Designing a nanobody against chloramphenicol acetyltransferase, edit by edit

The target is chloramphenicol acetyltransferase from Pseudomonadota, and the binder is a nanobody; residues are numbered sequentially along each chain.

Target sequence: MPHKHQRSTVVGNSPVSVGRFTYGYDNINIREWGEGAPLSIGAFCSIGSSIKIFLGGNHRSDWITTFPFGHIYQHDLGGQNITGHPASKGGVEIGNDVWIGEGATIMSGIKIGNGAIIAANATVTKNVDHYSIAGGNPASLIKKRFNEKIIELLLKLSWWDLPLENIKVVMPILSDAPNIATLKALLEIYRQ

Starting nanobody: QVQLQESGGGLVQAGGSLRLSCAASGTISSIVLAGWYRQAPGKEREFVATIIGETIKKYADSVKGRFTISRDNAKNTVYLQMNSLKPEDTAVYYCAVLLRRNSDQAYWGQGTQVTVSS

Here is the predicted structure of the unmutated complex.
Amino acid sequence: MPHKHQRSTVVGNSPVSVGRFTYGYDNINIREWGEGAPLSIGAFCSIGSSIKIFLGGNHRSDWITTFPFGHIYQHDLGGQNITGHPASKGGVEIGNDVWIGEGATIMSGIKIGNGAIIAANATVTKNVDHYSIAGGNPASLIKKRFNEKIIELLLKLSWWDLPLENIKVVMPILSDAPNIATLKALLEIYRQ
Amino acid sequence: QVQLQESGGGLVQAGGSLRLSCAASGTISSIVLAGWYRQAPGKEREFVATIIGETIKKYADSVKGRFTISRDNAKNTVYLQMNSLKPEDTAVYYCAVLLRRNSDQAYWGQGTQVTVSS
């Protein structure tokens, strides 16, 4: 069952926050190795099964060796004072109203915009813009969900931030194809 | 205090018509969004119709072509014209409104019974 409230927890050293009504969080395999990079997931997300999210674990591809002497077998190999391994490209930020398909993988440091869709089994190695559909390995843009004007109005509306009672009333409108007149009318009610 | 008065429910034979009304009182704010919802015995509440402003309207598929939502700004009232009624339309009908100056709060009516006999 989806959680109705925003939640926070810690996985290893990584702070994790999940917005209200997001479901499927419990199925995420969060991969971290003590780097402390955070994970944030917005409200009203639909998270498929078998999702993997990396918050770190990067080896140095720009050093002579990828072997982590400063972290593994330190005693045996004398690496106690070697730092910079493992590494992280930073935390992962997932916006609101995001659909993440089954089996997707998201790498450290990635930002996924509001209303984005991550196709099943996608490997996300670059940021995904608002209202974009990304798929493949490595994932790339398949298409934008809507034209630029519609996306602009949806971002201004940010319906996922409305009071719950208001969401209940406008939900029939949200559950349909967008058009400019409808979005402008909603914006007049809630936003300027 | 804002109050919603729902009226126009009742008993009608299949194929008949009813007009529901929902009037907002106790406020100078106008209705900017309104909707009708219904709940049949043993079922969850379901969406019927909504109106934004005066012209943007949406209907549930089950009532499209038979029901018409409208409003009267002067009376601060929302209507649901229900034609070609079926026994499956039997339910308690609720209105919900958003007001211009208090649009961060939704107001719900107490409900009016519609019973359609075969």
């Amino acid at each position: 069952m989806p959680h109705k409230h925003q939640r926070s927890t810690v996985v290893g050293n990584s702070p994790v926050s999940v917005g209200r009504f997001t479901y499927g969080y419990d199925n995420i395999n969060i991969r971290e190795w003590g780097e402390g990079a955070p994970l944030s997931i917005g409200a009203f997300c639909s998270i498929g099964s078998s999702i993997k999210i990396f918050l770190g674990g990067n080896h140095r591809s720009d050093w002579i060796t990828t072997f982590p002497f400063g972290h593994i077998y330190q005693h045996d190999l004398g690496g106690q004072n070697i730092t910079g391994h493992p590494a992280s490209k930073g935390g992962v930020e997932i916006g609101n109203d995001v659909w993440i398909g089954e089996g997707a993988t998201i790498m450290s440091g990635i930002k996924i915009g509001n209303g984005a869709i991550i196709a099943a089994n996608a490997t996300v190695t670059k940021n995904v813009d608002h209202y974009s559909i990304a798929g493949g390995n490595p994932a790339s843009l398949i298409k934008k969900r809507f034209n630029e004007k519609i996306i602009e109005l949806l971002l201004k509306l940010s319906w996922w931030d409305l009071p719950l009672e208001n969401i209940k009333v406008v939900m029939p409108i949200l559950s349909d194809a967008p058009n400019i007149a409808t979005l402008k009318a909603l914006l007049e009610i809630y936003r300027q | 205090q804002v109050q919603l008065q729902e009226s126009g429910g009742g008993l009608v034979q299949a194929g008949g018509s009813l007009r529901l009304s929902c009037a907002a009182s106790g406020t100078i704010s106008s209705i900017v969004l309104a909707g009708w919802y219904r709940q049949a015995p043993g079922k969850e509440r379901e969406f019927v119709a909504t109106i934004i402003g005066e012209t943007i309207k949406k209907y549930a598929d089950s009532v499209k072509g038979r029901f018409t939502i409208s409003r009267d700004n002067a009376k601060n009232t929302v209507y649901l014209q229900m034609n070609s009624l079926k026994p499956e339309d039997t339910a308690v009908y609720y209105c919900a409104v958003l007001l211009r100056r208090n649009s961060d709060q939704a107001y719900w009516g107490q409900g009016t019974q519609v019973t359609v006999s075969s």

Every structure and every binding outcome described here was calculated by computer; none was measured in a laboratory.

The first design carried Leu33Trp in CDR1, Ile56Leu in CDR2 and Ala106Leu in CDR3. In the starting nanobody, Leu33 sat against the target's Val169 and Ile189, Ile56 against its Thr182, and Ala106 against its Glu165. The calculation ranked the triple edit worse, so the starting nanobody remained the current lead. The model no longer placed the binder reliably, leaving no trustworthy new contacts to read. One possible reason is size: tryptophan and leucine are bulkier than the leucine and alanine they replaced at 33 and 106.

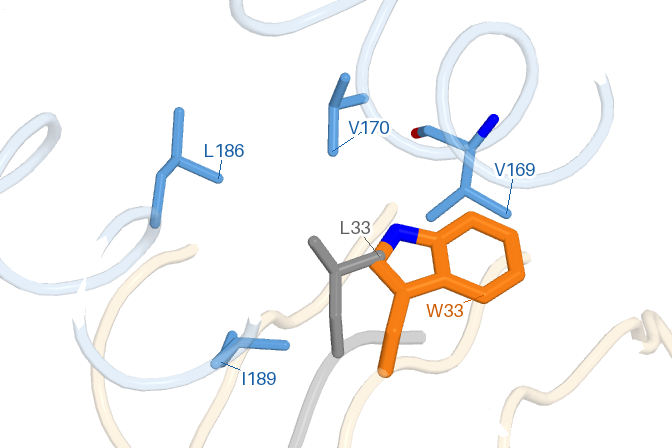
Close-up of Leu33Trp, with the old side chain in gray, the new one in orange and the target's Val169, Val170, Leu186 and Ile189 in blue. Throughout, dashed lines are the polar contacts of just the one model drawn; a bond that most other predictions lack is treated as absent in the text.

Next came Thr55Asp in CDR2 with Ser103Asp and Gln105Glu in CDR3. Thr55 had no lasting contact with the target. Ser103 made a hydrogen bond from its backbone to the target's Asn166 and another from its side chain to the backbone of Ile189, while Gln105 only brushed Asn166. Computed binding went up by a large margin, and this design became the current lead. Yet Asp55 still touched nothing steadily, Asp103 lost the contacts serine had made, and Glu105 lay only loosely near Pro163, Glu165 and Asn166. Elsewhere, Val32 gained contact with Glu188 and Ile52 with Ala185. These contacts don't account for so large a gain, and the three edits can't be separated.

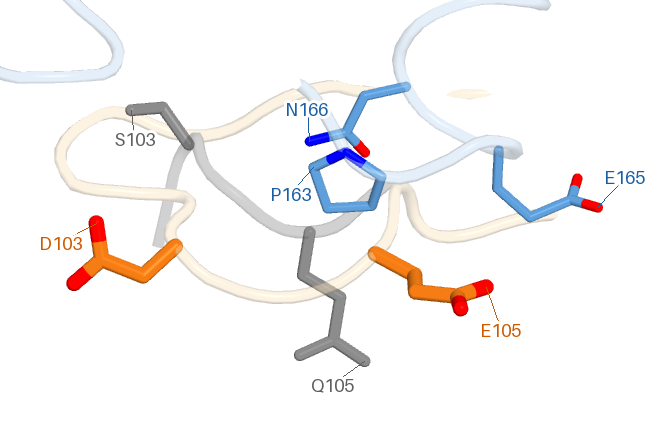
Close-up of Ser103Asp and Gln105Glu, with the old binder laid onto the new pose, near the target's Pro163, Glu165 and Asn166.

The third design paired Ile52Phe in CDR2 with Asp103Asn in CDR3. Ile52 nestled against the target's Ile173 and Ala185, on the helical part of the site, whereas Asp103 had no steady partner. The pair was strongly disfavored by the calculation, and the current lead stayed in place. The predicted pose became unreliable. Phenylalanine may simply be too large for the space isoleucine filled, though the change at 103 came along with it.

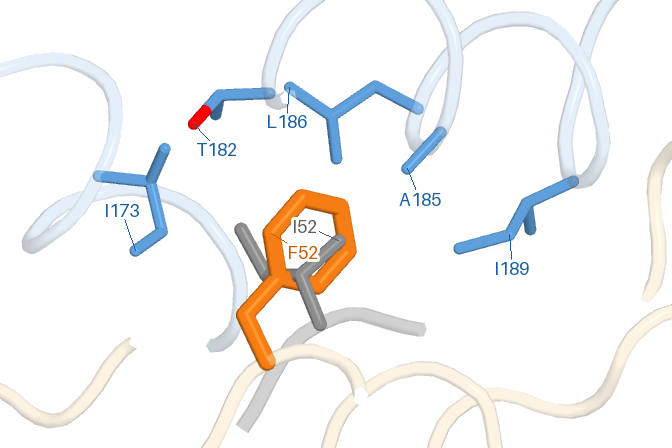
Close-up of Ile52Phe beside the target's Ile173, Thr182, Ala185, Leu186 and Ile189.

Position 52 was edited again in the fourth design, this time as Ile52Leu, together with Arg101Asn and Asn102Tyr in CDR3. Arg101 had been lying against the target's Arg191 and Gln192, and Asn102 shared a backbone-to-backbone hydrogen bond with Ile189. The combination was predicted to strengthen binding, and it became the current lead. Leu52 now rested on Thr182, Ala185 and Leu186. Asn101 formed backbone-to-backbone hydrogen bonds with Ile189 and Arg191, plus a side-chain hydrogen bond to Gln192, while Tyr102 only grazed Ile189. Replacing Arg101 also removed a positive charge from beside the target's own Arg191, which probably helped.

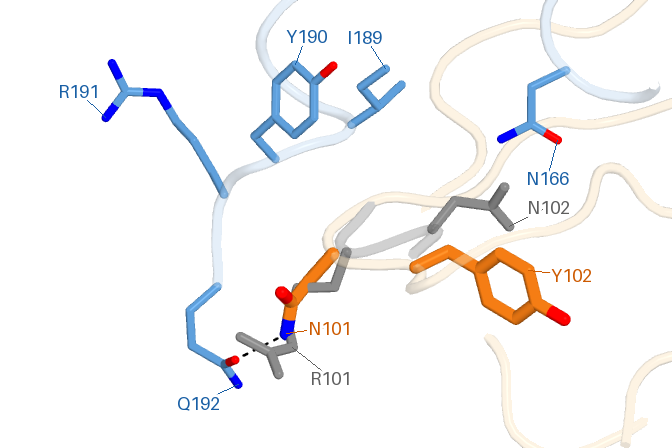
Close-up of Arg101Asn and Asn102Tyr near the target's Asn166, Ile189, Tyr190, Arg191 and Gln192.

The fifth design tried Asn101Gln and Ala106Trp. Asn101 held the hydrogen bonds just described. Ala106 lay against the target's Glu165 and Asn166, with a hydrogen bond from its backbone to Asn166. The modelled interaction got much weaker, and the current lead was kept. No dependable arrangement of the new side chains emerged. Tryptophan is far larger than alanine, so crowding at 106 is a plausible cause, but the glutamine can't be cleared of blame.

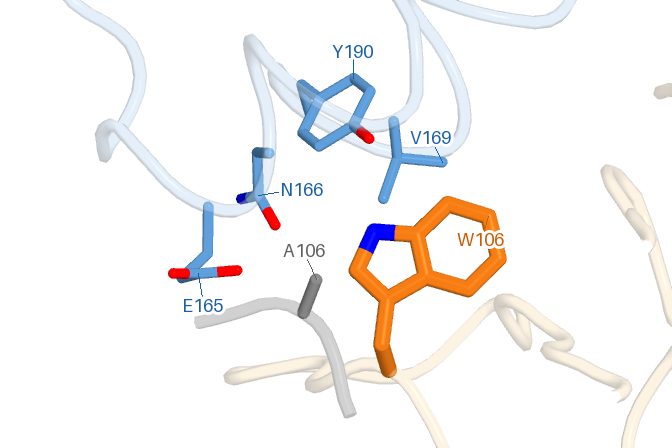
Close-up of Ala106Trp near the target's Glu165, Asn166, Val169 and Tyr190.

Three CDR3 edits followed together: Leu98Thr, Asn101Leu and Glu105Gln. Leu98 sat among the target's Asn166, Val169 and Ile189, Asn101 kept its hydrogen bonds, and Glu105 lightly touched Asn166. This design ranked far worse, leaving the current lead unchanged. Thr98 made a hydrogen bond to Tyr190 but gave up leucine's contacts; Leu101 found no steady partner, and Gln105 stayed loosely beside Asn166. Threonine is smaller and more polar than leucine, which may suit this largely greasy spot poorly.

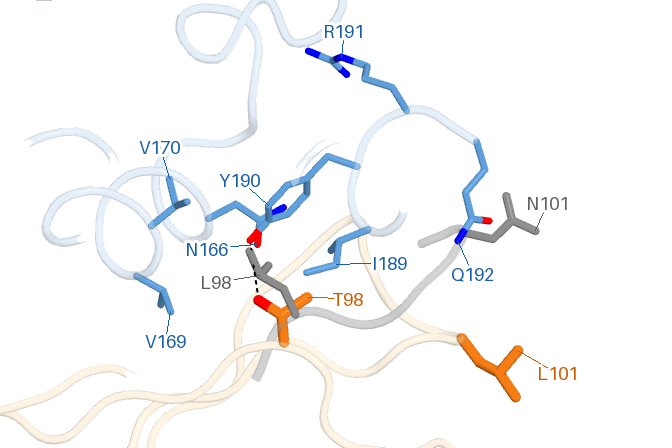
Close-up of Leu98Thr and Asn101Leu near the target's Asn166, Val169, Val170, Ile189, Tyr190, Arg191 and Gln192.

In the seventh design, Asn101Phe was joined by Asp104Leu. Besides the bonds of Asn101, the current lead had a hydrogen bond from Asp104's backbone to the target's Asn166. Computed binding went down, and neither edit was carried forward. Phe101 lay against Arg191 and Gln192 without asparagine's hydrogen bonds, and Leu104 came only loosely near Pro163 and Asn166. Phenylalanine's side chain can't hydrogen-bond to Gln192 as asparagine's did, which may be part of the cost.

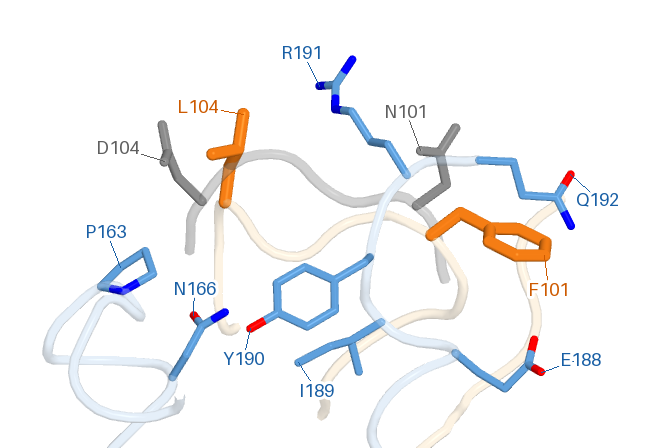
Close-up of Asn101Phe and Asp104Leu near the target's Pro163, Asn166, Glu188, Ile189, Tyr190, Arg191 and Gln192.

The eighth design changed two basic residues, with Lys58Leu in CDR2 and Arg100Gly in CDR3. Lys58 formed a salt bridge with the target's Asp176 and used its side chain to hydrogen-bond to the backbone of Pro172 and Ser175. Arg100 formed a salt bridge with Glu188 and reached the backbone of Gln192. The calculation strongly disfavored the double edit, and the current lead held. The binder's placement was no longer reliable. Both edits removed a positive charge that had been paired with a target acid, a likely reason for the loss.

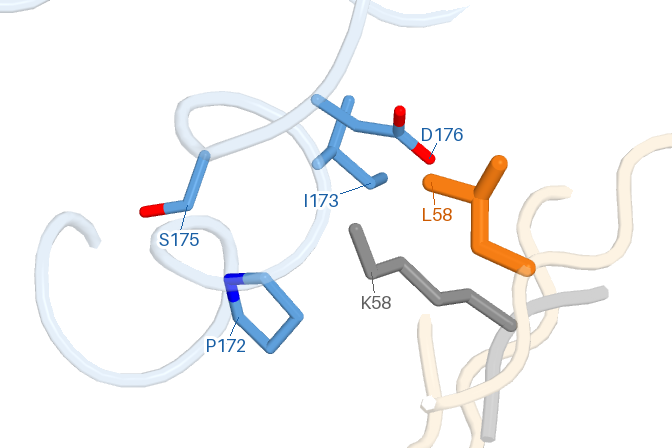
Close-up of Lys58Leu near the target's Pro172, Ile173, Ser175 and Asp176.

Lys58Ile came next, alongside Leu98Phe and Leu99Glu. Lys58 and Leu98 had the contacts already described, while Leu99 made only slight contact with the target's Ile189. Binding was predicted to weaken sharply, so the current lead did not change. Again the model offered no pose worth interpreting. Isoleucine, like leucine, can't replace lysine's charge opposite Asp176, though the other two edits may have contributed.

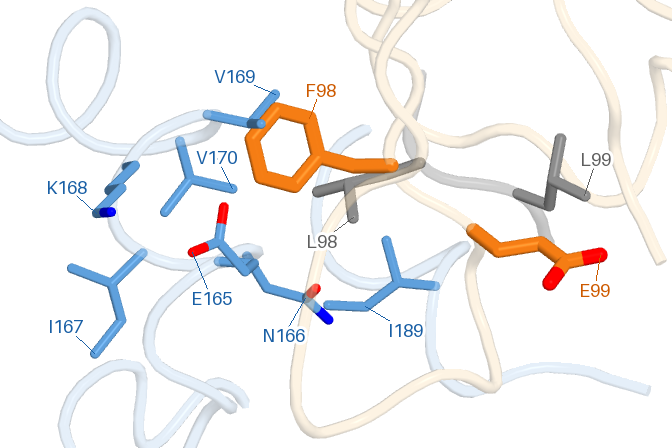
Close-up of Leu98Phe and Leu99Glu, with the variant laid onto the earlier design's pose, near the target's Asn166, Ile167, Lys168, Val169, Val170 and Ile189.

The tenth design combined Leu98Gln, Leu99Trp and Tyr102Ile. Leu98 was the well-buried member of this trio, as Leu99 and Tyr102 each met Ile189 only in passing. It ranked far worse than the current lead, which stayed as it was. Gln98 touched Ile189 and Tyr190 but lost Asn166 and Val169, and neither Trp99 nor Ile102 found a lasting contact. A polar glutamine is probably a poor substitute for leucine beside Val169.

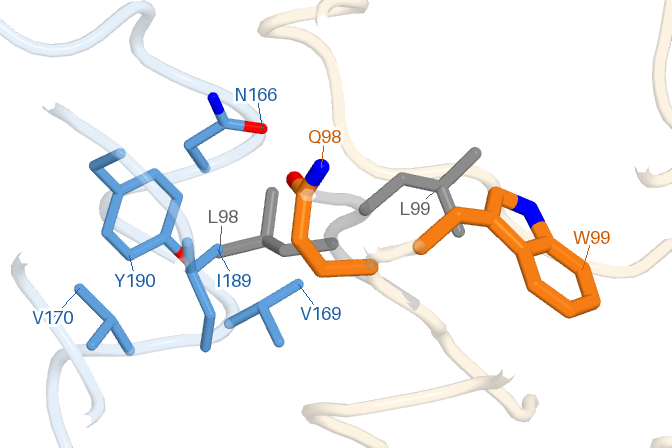
Close-up of Leu98Gln and Leu99Trp near the target's Asn166, Val169, Val170, Ile189 and Tyr190.

Then Val32Ile in CDR1 was tested with Arg100Ser and Asn101Arg. Val32 leaned on the target's Glu188 and Ile189, Arg100 held its salt bridge with Glu188, and Asn101 its hydrogen bonds. The outcome was a drop in computed binding, and the current lead survived. Ile32 kept valine's contacts, but Ser100 and Arg101 settled for loose ones around Ile189 and Arg191. Serine has no charge with which to answer Glu188, which may explain some of the loss.

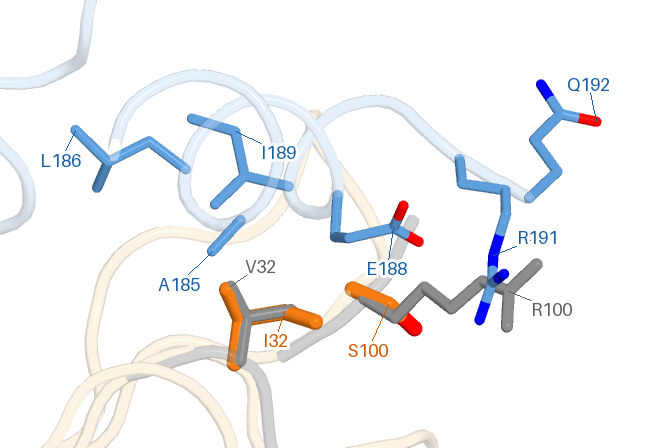
Close-up of Val32Ile and Arg100Ser near the target's Ala185, Leu186, Glu188, Ile189, Arg191 and Gln192.

The twelfth design carried Asn101Leu and Asp104Leu, again exchanging Asn101's hydrogen bonds and the acidic side chain at 104 for greasy groups. It ranked worse, and the current lead was retained. Leu104 kept the hydrogen bond from its backbone to the target's Asn166 and even gained contact with Ile189 and Tyr190, but Leu101 merely skimmed Ile189. The likely weak point is leucine's inability to make asparagine's polar side-chain contact with Gln192.

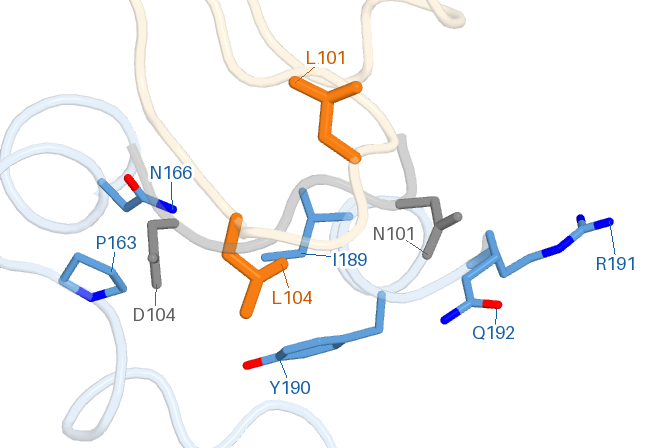
Close-up of Asn101Leu and Asp104Leu near the target's Pro163, Asn166, Ile189, Tyr190, Arg191 and Gln192.

Lys58Met, Asn101Leu and Asp104Met made up the next design. The old residues were the salt-bridging lysine, the hydrogen-bonding asparagine and the aspartate whose backbone met Asn166. The modelled interaction became much weaker, and the current lead stood. Met58 remained against Pro172, Ile173 and Asp176, Leu101 had no steady contact, and Met104 preserved the backbone bond. Methionine is long but uncharged, so the missing salt bridge to Asp176 plausibly mattered.

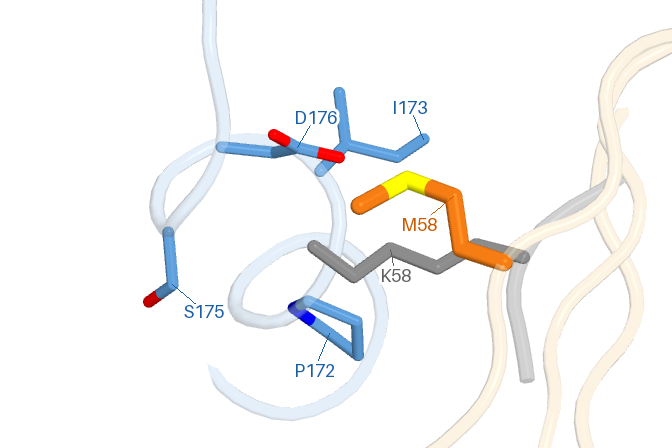
Close-up of Lys58Met near the target's Pro172, Ile173, Ser175 and Asp176.

The fourteenth design, Tyr102Asn with Asp103Ser, put the starting residues back at both positions. Tyr102 had only grazed the target's Ile189, and Asp103 had no steady contact. The calculation favored the change, making this the current lead. Asn102 regained a backbone-to-backbone hydrogen bond with Ile189. Ser103 formed another with Ile189, added one from its backbone to Asn166, and lay against Ile189 and Tyr190. The smaller side chains may let the loop sit closer, though the two edits weren't tested apart.

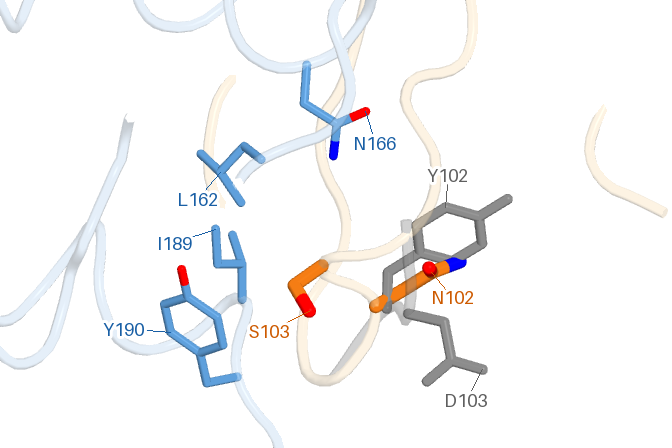
Close-up of Asp103Ser and Tyr102Asn, with the old binder laid onto the new pose, near the target's Leu162, Asn166, Ile189 and Tyr190.

Leu99Asp, Arg100Ser and Asn101Arg were then introduced together. Leu99 still touched Ile189 lightly and Arg100 still paired with Glu188, while Asn101 now shared backbone-to-backbone hydrogen bonds with Glu188 and Ile189 and lay against Arg191. Predicted binding fell steeply, and the current lead was untouched. The pose could not be trusted. Charge offers a reasonable explanation: serine gave up the pairing with Glu188, and arginine brought a positive charge toward Arg191.

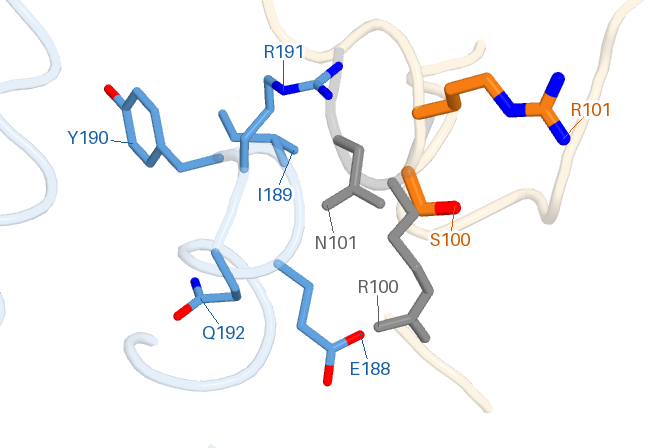
Close-up of Asn101Arg and Arg100Ser, with the variant laid onto the earlier design's pose, near the target's Glu188, Ile189, Tyr190, Arg191 and Gln192.

The last design tried Asn101Ile and Asn102His, neighbors that both joined their backbones to the target's through hydrogen bonds. It ranked far worse, so the current lead was final. Ile101 moved against Gln192, His102 had no steady contact, and the backbone bonds at 101, 102 and 103 to Ile189 were gone. Arg100 also ended up close to Arg191, where like charges repel, a probable part of the penalty.

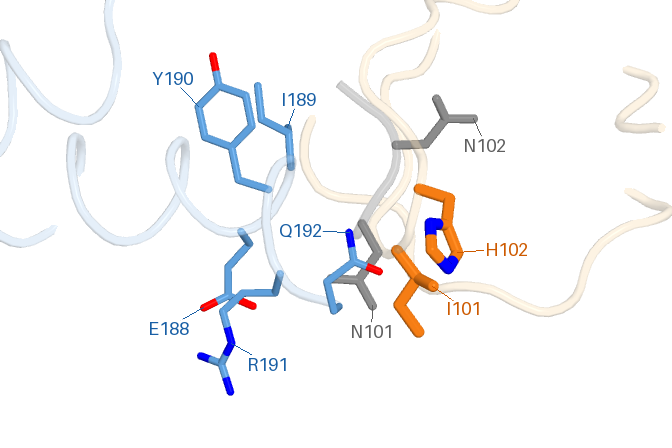
Close-up of Asn101Ile and Asn102His near the target's Glu188, Ile189, Tyr190, Arg191 and Gln192.

The best design overall was therefore the fourteenth, which ranked far better than the starting nanobody. It differs from the start by Ile52Leu, Thr55Asp, Arg101Asn and Gln105Glu.

Final nanobody: QVQLQESGGGLVQAGGSLRLSCAASGTISSIVLAGWYRQAPGKEREFVATILGEDIKKYADSVKGRFTISRDNAKNTVYLQMNSLKPEDTAVYYCAVLLRNNSDEAYWGQGTQVTVSS

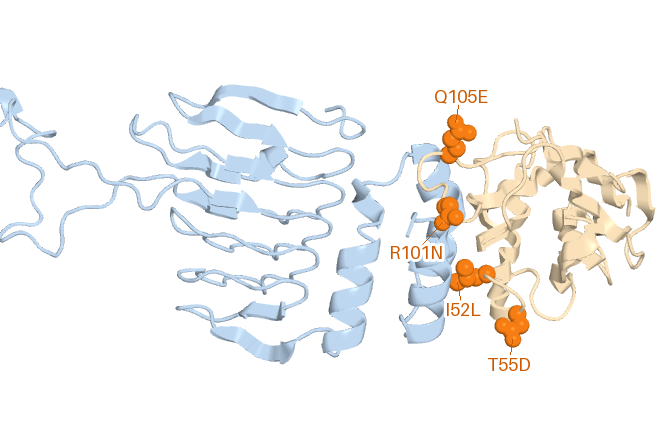
The whole final complex, with the target in pale blue, the binder in pale orange and the side chains that differ from the start as orange spheres.

For this target, the predictions favor a binder that joins a greasy center to well-placed charges. Leu98 belongs against Val169 and Ile189; threonine, phenylalanine and glutamine there all came in losing designs. At 52, leucine suits the helical surface around Ala185 and Leu186, whereas phenylalanine appeared in a design that lost its pose. Keep Lys58 opposite Asp176 and Arg100 opposite Glu188, since every design that removed either charge ranked worse. Keep Asn101 too: glutamine, leucine, phenylalanine, isoleucine and arginine all accompanied losses. Small residues look best at 106, where leucine and tryptophan both coincided with an unreliable pose. Asn102 and Ser103 support the backbone bonding to Ile189, but aspartate at 103 was also part of an earlier gain, so its value seems to depend on its surroundings. The benefits of Asp55 and Glu105 remain unexplained by their contacts. Because most edits came in groups, these are preferences to test, not settled rules.